# Designing a minibinder against a Pseudomonas brassicacearum bacteriocin

The target is this bacteriocin sequence, possibly a single domain of the protein: MLSEKVKVLTEDSRRLASQIAETESKVKQAAERANSGVIPASPTDVSLAKNIEEAQKLKEASKLIVGGGEAVTLGIFYTKVRNKGEWDYKQRDKTYEDFGNFNYGATGTAAGIPEQVLLRAAGAAQSIAGTSDEKFGNWWTESPYGDDEIDQIWITAGIKYAKSKDF

The starting binder has 70 residues: MSDDDFTEEEQLEIMDEAIEVLPPLHERLKKLGKEAEDGEEVADINGKIFFIVMHQEYNEVFERRRRERQ

In silico complex, binder last:
Amino acid sequence: MLSEKVKVLTEDSRRLASQIAETESKVKQAAERANSGVIPASPTDVSLAKNIEEAQKLKEASKLIVGGGEAVTLGIFYTKVRNKGEWDYKQRDKTYEDFGNFNYGATGTAAGIPEQVLLRAAGAAQSIAGTSDEKFGNWWTESPYGDDEIDQIWITAGIKYAKSKDF
Amino acid sequence: MSDDDFTEEEQLEIMDEAIEVLPPLHERLKKLGKEAEDGEEVADINGKIFFIVMHQEYNEVFERRRRERQ
Repeated sequence: MLSEKVKVLTEDSRRLASQIAETESKVKQAAERANSGVIPASPTDVSLAKNIEEAQKLKEASKLIVGGGEAVTLGIFYTKVRNKGEWDYKQRDKTYEDFGNFNYGATGTAAGIPEQVLLRAAGAAQSIAGTSDEKFGNWWTESPYGDDEIDQIWITAGIKYAKSKDF
Repeated sequence: MSDDDFTEEEQLEIMDEAIEVLPPLHERLKKLGKEAEDGEEVADINGKIFFIVMHQEYNEVFERRRRERQ
């Protein structure tokens, strides 16, 4: 009785420790890949360069509209990157999730959206959609702003990529 | 890009100031989405609104601080 309960708790503890170690390894691998300058694989019919051009057109269009132009073009951008939007590439296949986050960061930067807005909005949008996880904190405090840590790594990589290309 | 006018630490300070009013709005939008019959569509509209407002608040603080640096 007591010995059996100790065995069950010990097995649960080992399983949890293994899951934590696996998660930490995945985060480390994502960070190493992102820091090496890897661009995640996109669907074969998708061009990151074309998406960035569309985002740049949104930025330029916002300058042409007197009063409220940013709200209109930001709304268009949001519609593209939102859950099930045109640029939500994980909807095609989960293997494109990293590219989707990279694209969000890169196109958001090219559209003229500040890094701090892009990073926090990802977490806030998940909280509004009811998909956030408490272990990731809150969007109004500190990284990862209520978003998945790996998602934030790839969003940051996309932002850095766009800045390095002066998009 | 306007981000180059400020260090990363300064940009965090700008965001900290900008978000002061945002958590109450965020909670209100979440509640409206939960209460709506078409919750997914309402959540999408509310997410768009929140994104636009966050961007606006950030830029207002950003531009004010840029001017004050003169």

Two binder helices cover the site. Helix 1 runs past the target's Gln116, Arg120, Trp139, Trp140 and Ile128, while helix 2 meets Leu74, Tyr78, Val117 and their neighbors. Below, residues numbered 70 or higher are the target's, and lower ones are the binder's.

All structures here are models, so every effect on binding is a prediction rather than a measurement. Each mutant is made from, and compared with, the best design so far, called the working design.

## The faces of the two helices

Q: For binding to the target, is the Ile19His, Leu22Ala, His55Gln mutant an upgrade or a downgrade?

A: A large predicted downgrade, with no reliable placement on the target. Ile19 and Leu22 originally rest on the target's Trp139, and His55 on Leu74 and Ile113. Smaller or more polar replacements plausibly cover these greasy surfaces poorly.

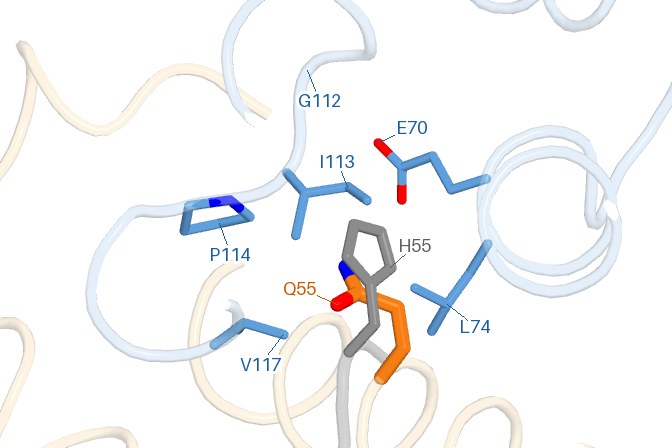
His55Gln near target Leu74 and Ile113, with the old side chain gray, the new one orange and target residues blue. Here and below, any dashes link polar atoms that lie close in one sampled model; a bond that most other predictions lack is treated as absent in the text.

Q: Do Glu40Trp, Ala43Met and Asn46Asp weaken the interaction?

A: Yes, the predicted interaction weakens. Trp40 trades a salt bridge to target Lys84 for packing, Met43 only grazes the target, and Asp46 makes no lasting contact. His26 also loses its hydrogen bond to the Ala124 backbone.

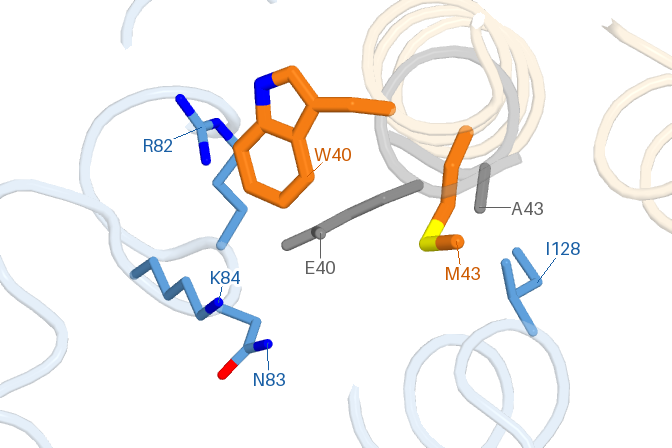
Glu40Trp and Ala43Met with target Arg82, Lys84 and Ile128.

Q: Is the Leu12Phe, Lys48Val mutant worth pursuing?

A: No, it is predicted to bind worse. Phe12 shifts from target Gln116 to Arg120. Lys48 lies along Gly75 and Tyr78 and hydrogen-bonds to Thr79, whereas the short, branched valine keeps only Tyr78.

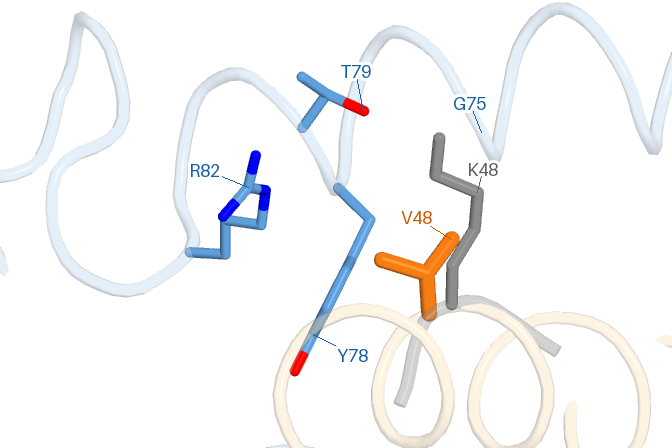
Lys48Val with target Gly75, Tyr78 and Thr79.

Q: Are Glu8Pro, Gln11Glu and Phe50Glu an upgrade or a downgrade?

A: Neither; the prediction is a sideways move. Glu50 gives up Phe50's packing on target Ala124, Ile128 and Trp139, while Glu11 stays peripheral. Pro8 removes a negative charge near Glu115, which might compensate.

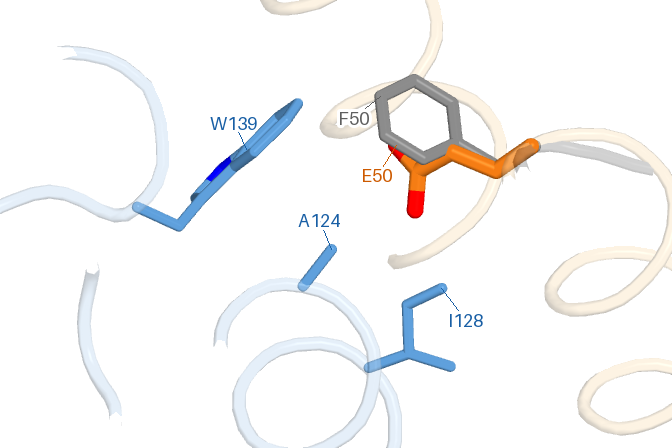
Phe50Glu with target Ala124, Ile128 and Trp139.

## Helix 2, from target Arg82 to Pro114

Q: Do Asp3Phe, Met15Ser, Asp44Met and Phe51Met weaken the interaction?

A: Yes, greatly, in the model. The aspartates' salt bridges to target Lys163 and Arg82 disappear, although Asp4 picks up Lys163. Ser15 hydrogen-bonds to Arg120 but leaves Val117, and Met51 loses the ring's contacts with Leu74 and Ile113. Thinner hydrophobic packing is a likely contributor.

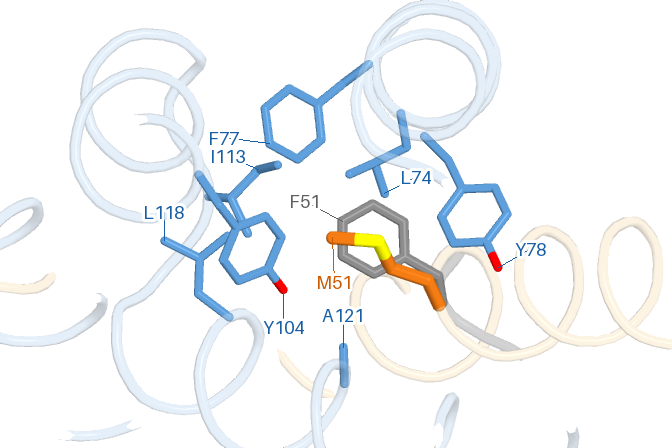
Phe51Met among target Leu74, Phe77, Tyr78, Ile113 and Ala121.

Q: Is the Glu8Phe, Tyr58Glu mutant worth pursuing?

A: No, its predicted binding is worse. Phe8 merely brushes target Gln116. Glu58 keeps Pro114 and Val117 but loses Gln116, and a carboxylate probably suits that nonpolar pair less than a ring does.

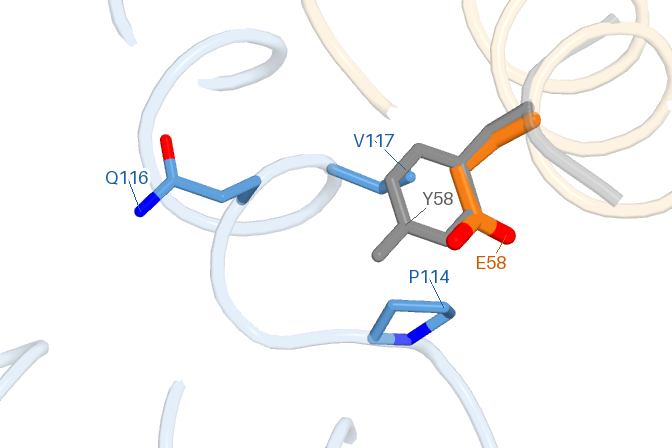
Tyr58Glu with target Pro114, Gln116 and Val117.

Q: Is the Asp44Asn, Lys48Leu mutant an upgrade or a downgrade?

A: Neither, by prediction. Asn44 loses the salt bridge to target Arg82 but gains a backbone hydrogen bond to Tyr78. Leu48 drops the Thr79 bond while still covering Gly75 and Tyr78, suggesting that lysine's carbon chain matters more than its charge.

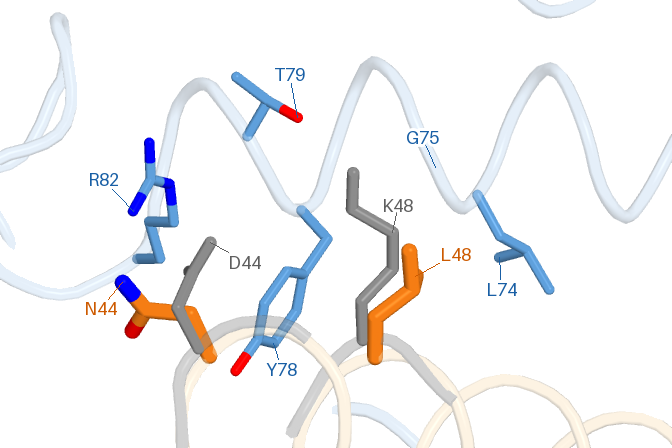
Lys48Leu and Asp44Asn with target Gly75, Tyr78, Thr79 and Arg82.

## The surfaces around target Trp139 and Ile113

Q: Do Asp16Tyr and His26Tyr weaken the interaction?

A: No, the modelled interaction tightens, and this mutant becomes the working design. Tyr26 gives up histidine's hydrogen bonds to target Ala124 and Trp139 but spreads across Ser127, Ile128, Trp139 and Trp140. Tyr16 loses the Arg120 salt bridge and makes only slight contact, so the broader ring at 26 is the likelier, though unproven, cause.

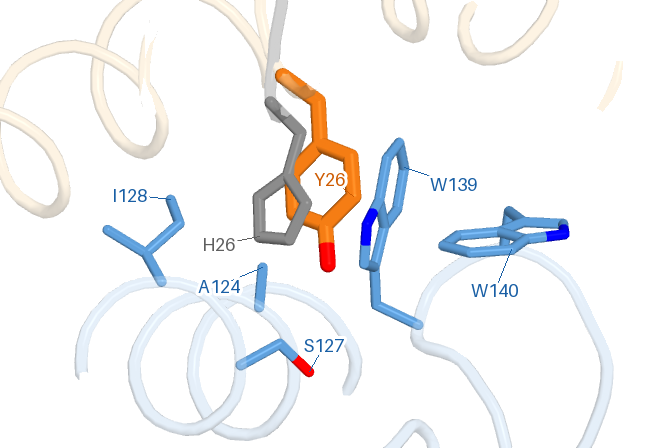
His26Tyr with target Ser127, Ile128, Trp139 and Trp140.

Q: Is the Tyr26Lys, Asn46Arg, Ile52Leu, Tyr58Gln mutant worth pursuing?

A: No, it is predicted to bind far worse, and its position is uncertain. It removes the rings lying on the target's tryptophans and on Pro114 and Val117, a plausible cause. The changes facing Ile128 and Ala71 may also contribute.

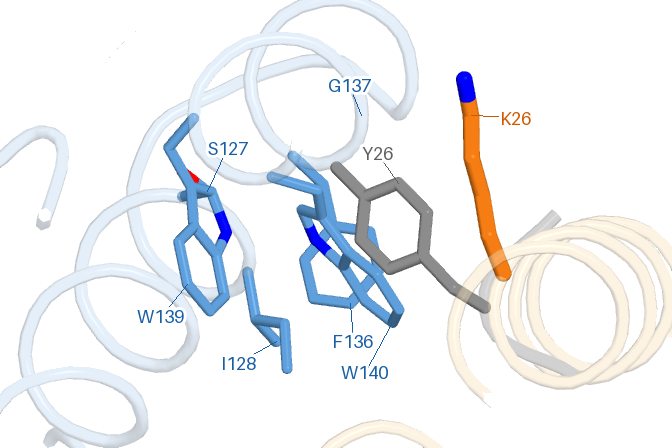
Tyr26Lys with target Ser127, Ile128, Trp139 and Trp140.

Q: Are Lys48Ile and His55Trp an upgrade or a downgrade?

A: A steep predicted downgrade, without a trustworthy pose. Isoleucine branches close to the backbone and may follow target Gly75 poorly, while tryptophan may not fit where His55 meets Leu74 and Ile113.

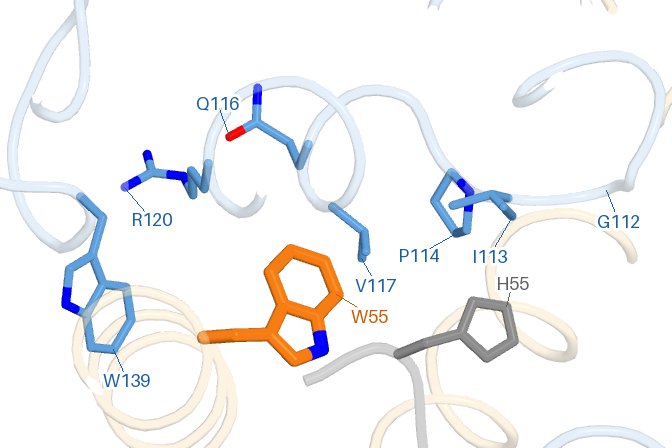
His55Trp, overlaid on the earlier design's pose, with target Ile113, Pro114 and Val117.

Q: Do Ile19Trp, Asp44Asn, Gly47Met and His55Met weaken the interaction?

A: Yes, the computed interaction is much weaker. Trp19 exchanges target Trp140 for Val117, and Asn44 leaves Asn83 for Tyr78. Met47 reaches Tyr78, Ala121, Ala124, Ala125 and Ile128, and Met55 adds Pro114 and Val117. These gains do not explain the result, though bulk replacing glycine could crowd the interface.

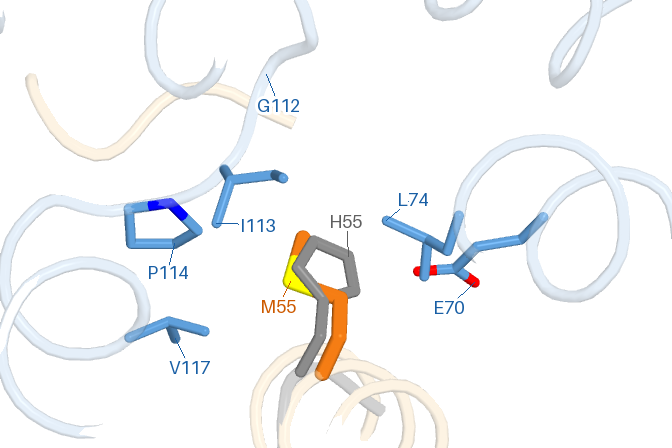
His55Met with target Leu74, Ile113, Pro114 and Val117.

Q: Is the Gly47Lys, Lys48Thr, His55Tyr mutant worth pursuing?

A: No, predicted binding is far worse, and no dependable complex emerges. Lys47 puts bulk and charge where glycine skims target Tyr78 and Ile128, Thr48 is short and branched, and Tyr55 enlarges the ring beside Leu74. Any of these could be responsible.

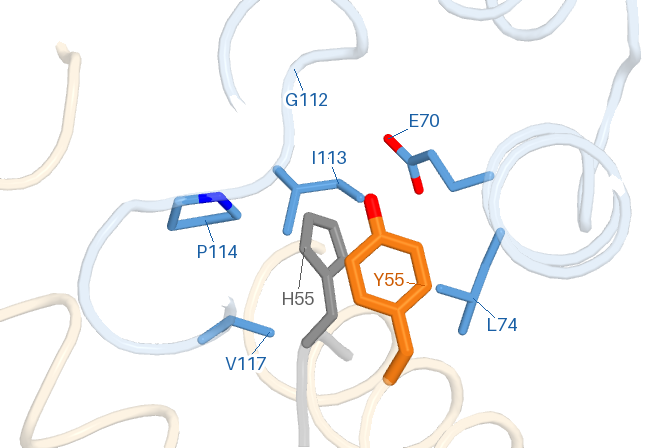
His55Tyr with target Leu74, Ile113 and Pro114.

Q: Are Met1Ile, Ala43Tyr and Phe50Tyr an upgrade or a downgrade?

A: A large predicted downgrade. Ile1 makes no stable contact, Tyr43 keeps target Ile128 but loses Ala129, and Tyr50 keeps phenylalanine's partners. Ile19 also slips off Arg120 and Trp139. These modest shifts hardly account for the size of the drop.

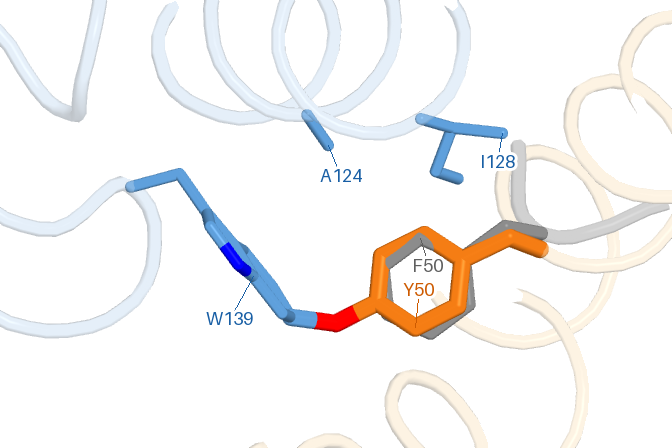
Phe50Tyr with target Ala124, Ile128 and Trp139.

## Helix 1 and the rim of the site

Q: Do Asp4Glu, Leu12Glu, Pro23Met and Lys48Met weaken the interaction?

A: No, it is predicted to tighten, and all four changes enter the working design. Glu12 turns a glancing contact into a salt bridge with target Arg120. Met23 rests on Trp139 and Trp140, which Pro23 no longer holds. Met48 keeps Gly75 and Tyr78 without the Thr79 bond, and Glu4 stays clear. Tyr26 also gains a hydrogen bond to Ser127. No single change can be credited.

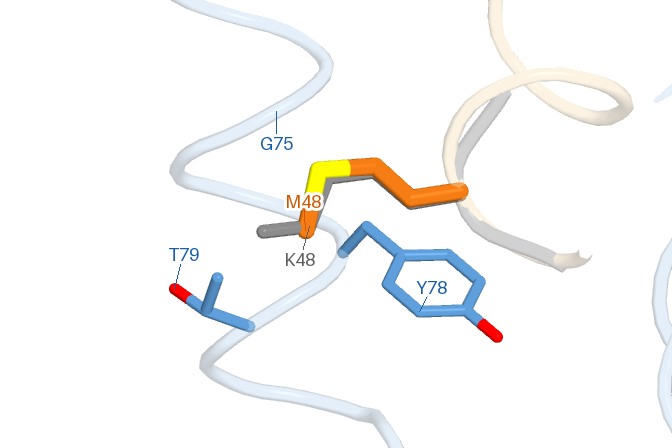
Lys48Met with target Gly75, Tyr78 and Thr79.

Q: Is the Gly33Arg, Asn46Leu, Phe62Met mutant worth pursuing?

A: Yes, it is predicted to bind better and becomes the working design. Where glycine makes no contact, Arg33 lies on target Ile128 and Ala129 and hydrogen-bonds to the Ala129 backbone. Leu46 and Leu29 now press on Ile128 too, while Met62 stays off the target. Enclosing that hydrophobic side chain probably helps.

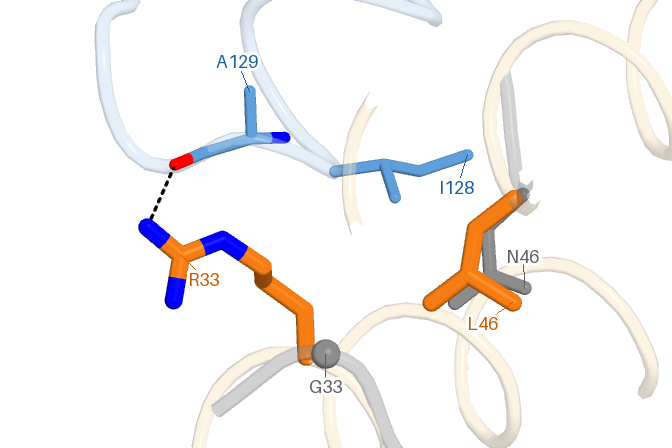
Gly33Arg and Asn46Leu with target Ile128 and Ala129.

Q: Are Arg33Leu and Met48Trp an upgrade or a downgrade?

A: A predicted downgrade. Leu33 keeps target Ile128 but loses Ala129, and Leu29 lets go of Ile128. Trp48, for all its bulk, reaches only the same Gly75 and Tyr78 as methionine.

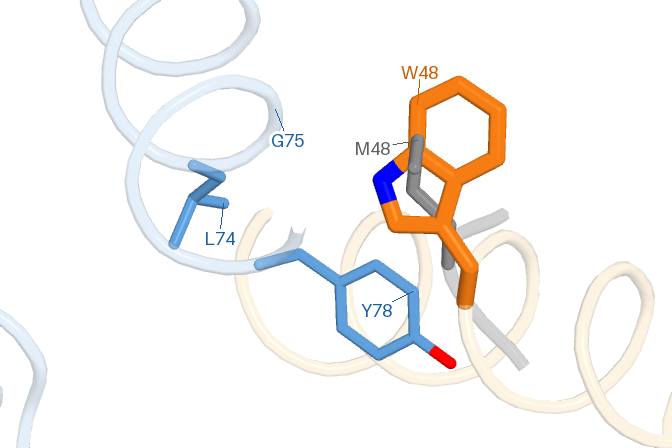
Met48Trp with target Leu74, Gly75 and Tyr78.

## The pocket by target Phe77 and the charged edges

Q: Do Glu12Asp, Ile19Met, Tyr26Phe and Phe51Tyr weaken the interaction?

A: Yes, the model has it weakening. Asp12 keeps the salt bridge to target Arg120, and Met19 keeps both tryptophans. Phe26 cannot hydrogen-bond to Ser127. Tyr51 bonds to Tyr104 but loses Phe77, so its hydroxyl may unseat the ring.

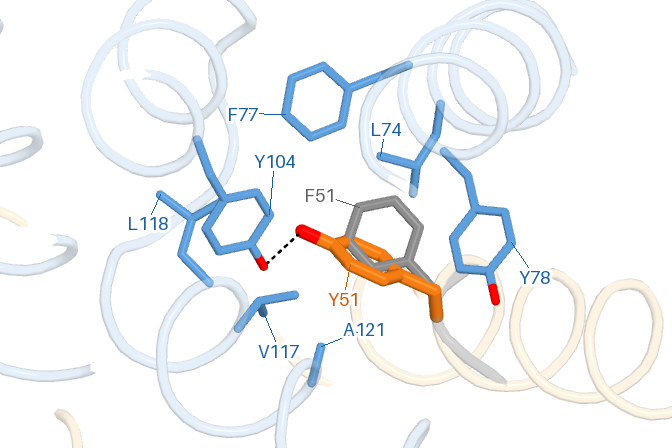
Phe51Tyr with target Leu74, Phe77, Tyr78 and Tyr104.

Q: Is the Arg33Phe, Asp44Met, Met48Arg, Phe51Tyr mutant worth pursuing?

A: No, it is expected to bind far worse. Phe33 loses target Ile128 and the Ala129 hydrogen bond, Arg48 loses Gly75, and Tyr51 again reaches Tyr104 while leaving Phe77, and now Leu74 too. Met44's contacts with Tyr78 and Arg82 apparently cannot compensate.

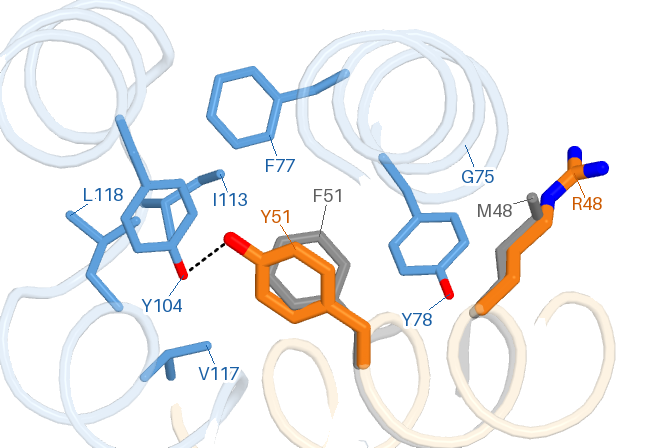
Phe51Tyr and Met48Arg with target Gly75, Phe77, Tyr78 and Tyr104.

Q: Are Glu8Ser and Glu40Ser an upgrade or a downgrade?

A: Neither; another sideways move is predicted. The like-charge pairing with target Glu115 and the salt bridge to Lys84 both vanish, as does Arg33's hydrogen bond. These edge effects may be small or may cancel.

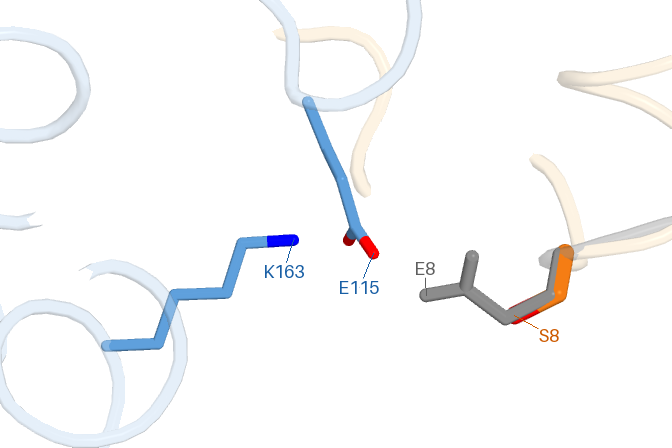
Glu8Ser with target Glu115 and Lys163.

## The whole interface

The best design carries Asp4Glu, Leu12Glu, Asp16Tyr, Pro23Met, His26Tyr, Gly33Arg, Asn46Leu, Lys48Met and Phe62Met. It is predicted to bind far better than the start, through a confidently modelled interface.

Its sequence is: MSDEDFTEEEQEEIMYEAIEVLMPLYERLKKLRKEAEDGEEVADILGMIFFIVMHQEYNEVMERRRRERQ

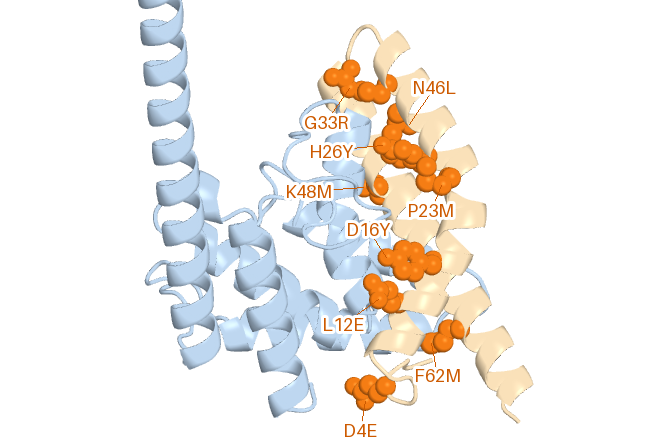
The final complex, with the target pale blue, the binder pale orange and side chains differing from the start as orange spheres.

Because changes come in groups, advice on single positions is inferred. The predictions favor broad nonpolar cover of the target's Trp139 and Trp140 by binder Ile19, Met23 and Tyr26, whose hydroxyl also reaches Ser127. They favor surrounding Ile128 with Leu29, Leu46 and a long Arg33, and pairing Arg120 with an acid at 12. Met15 covers Val117 and Arg120, and Tyr16 ends up bonded to the Thr141 backbone.

On helix 2, they favor Phe51 in the pocket lined by target Leu74, Phe77 and Tyr78, His55 beside Ile113, Tyr58 over Pro114 and Val117, and a flexible, nonpolar residue such as Met48 along Gly75.

They argue against valine, isoleucine or threonine at 48, bulk at 47, tyrosine at 51 and replacing His55, all of which appear only in mutants predicted to bind worse. The outlying charges at 8 and 40 look more negotiable.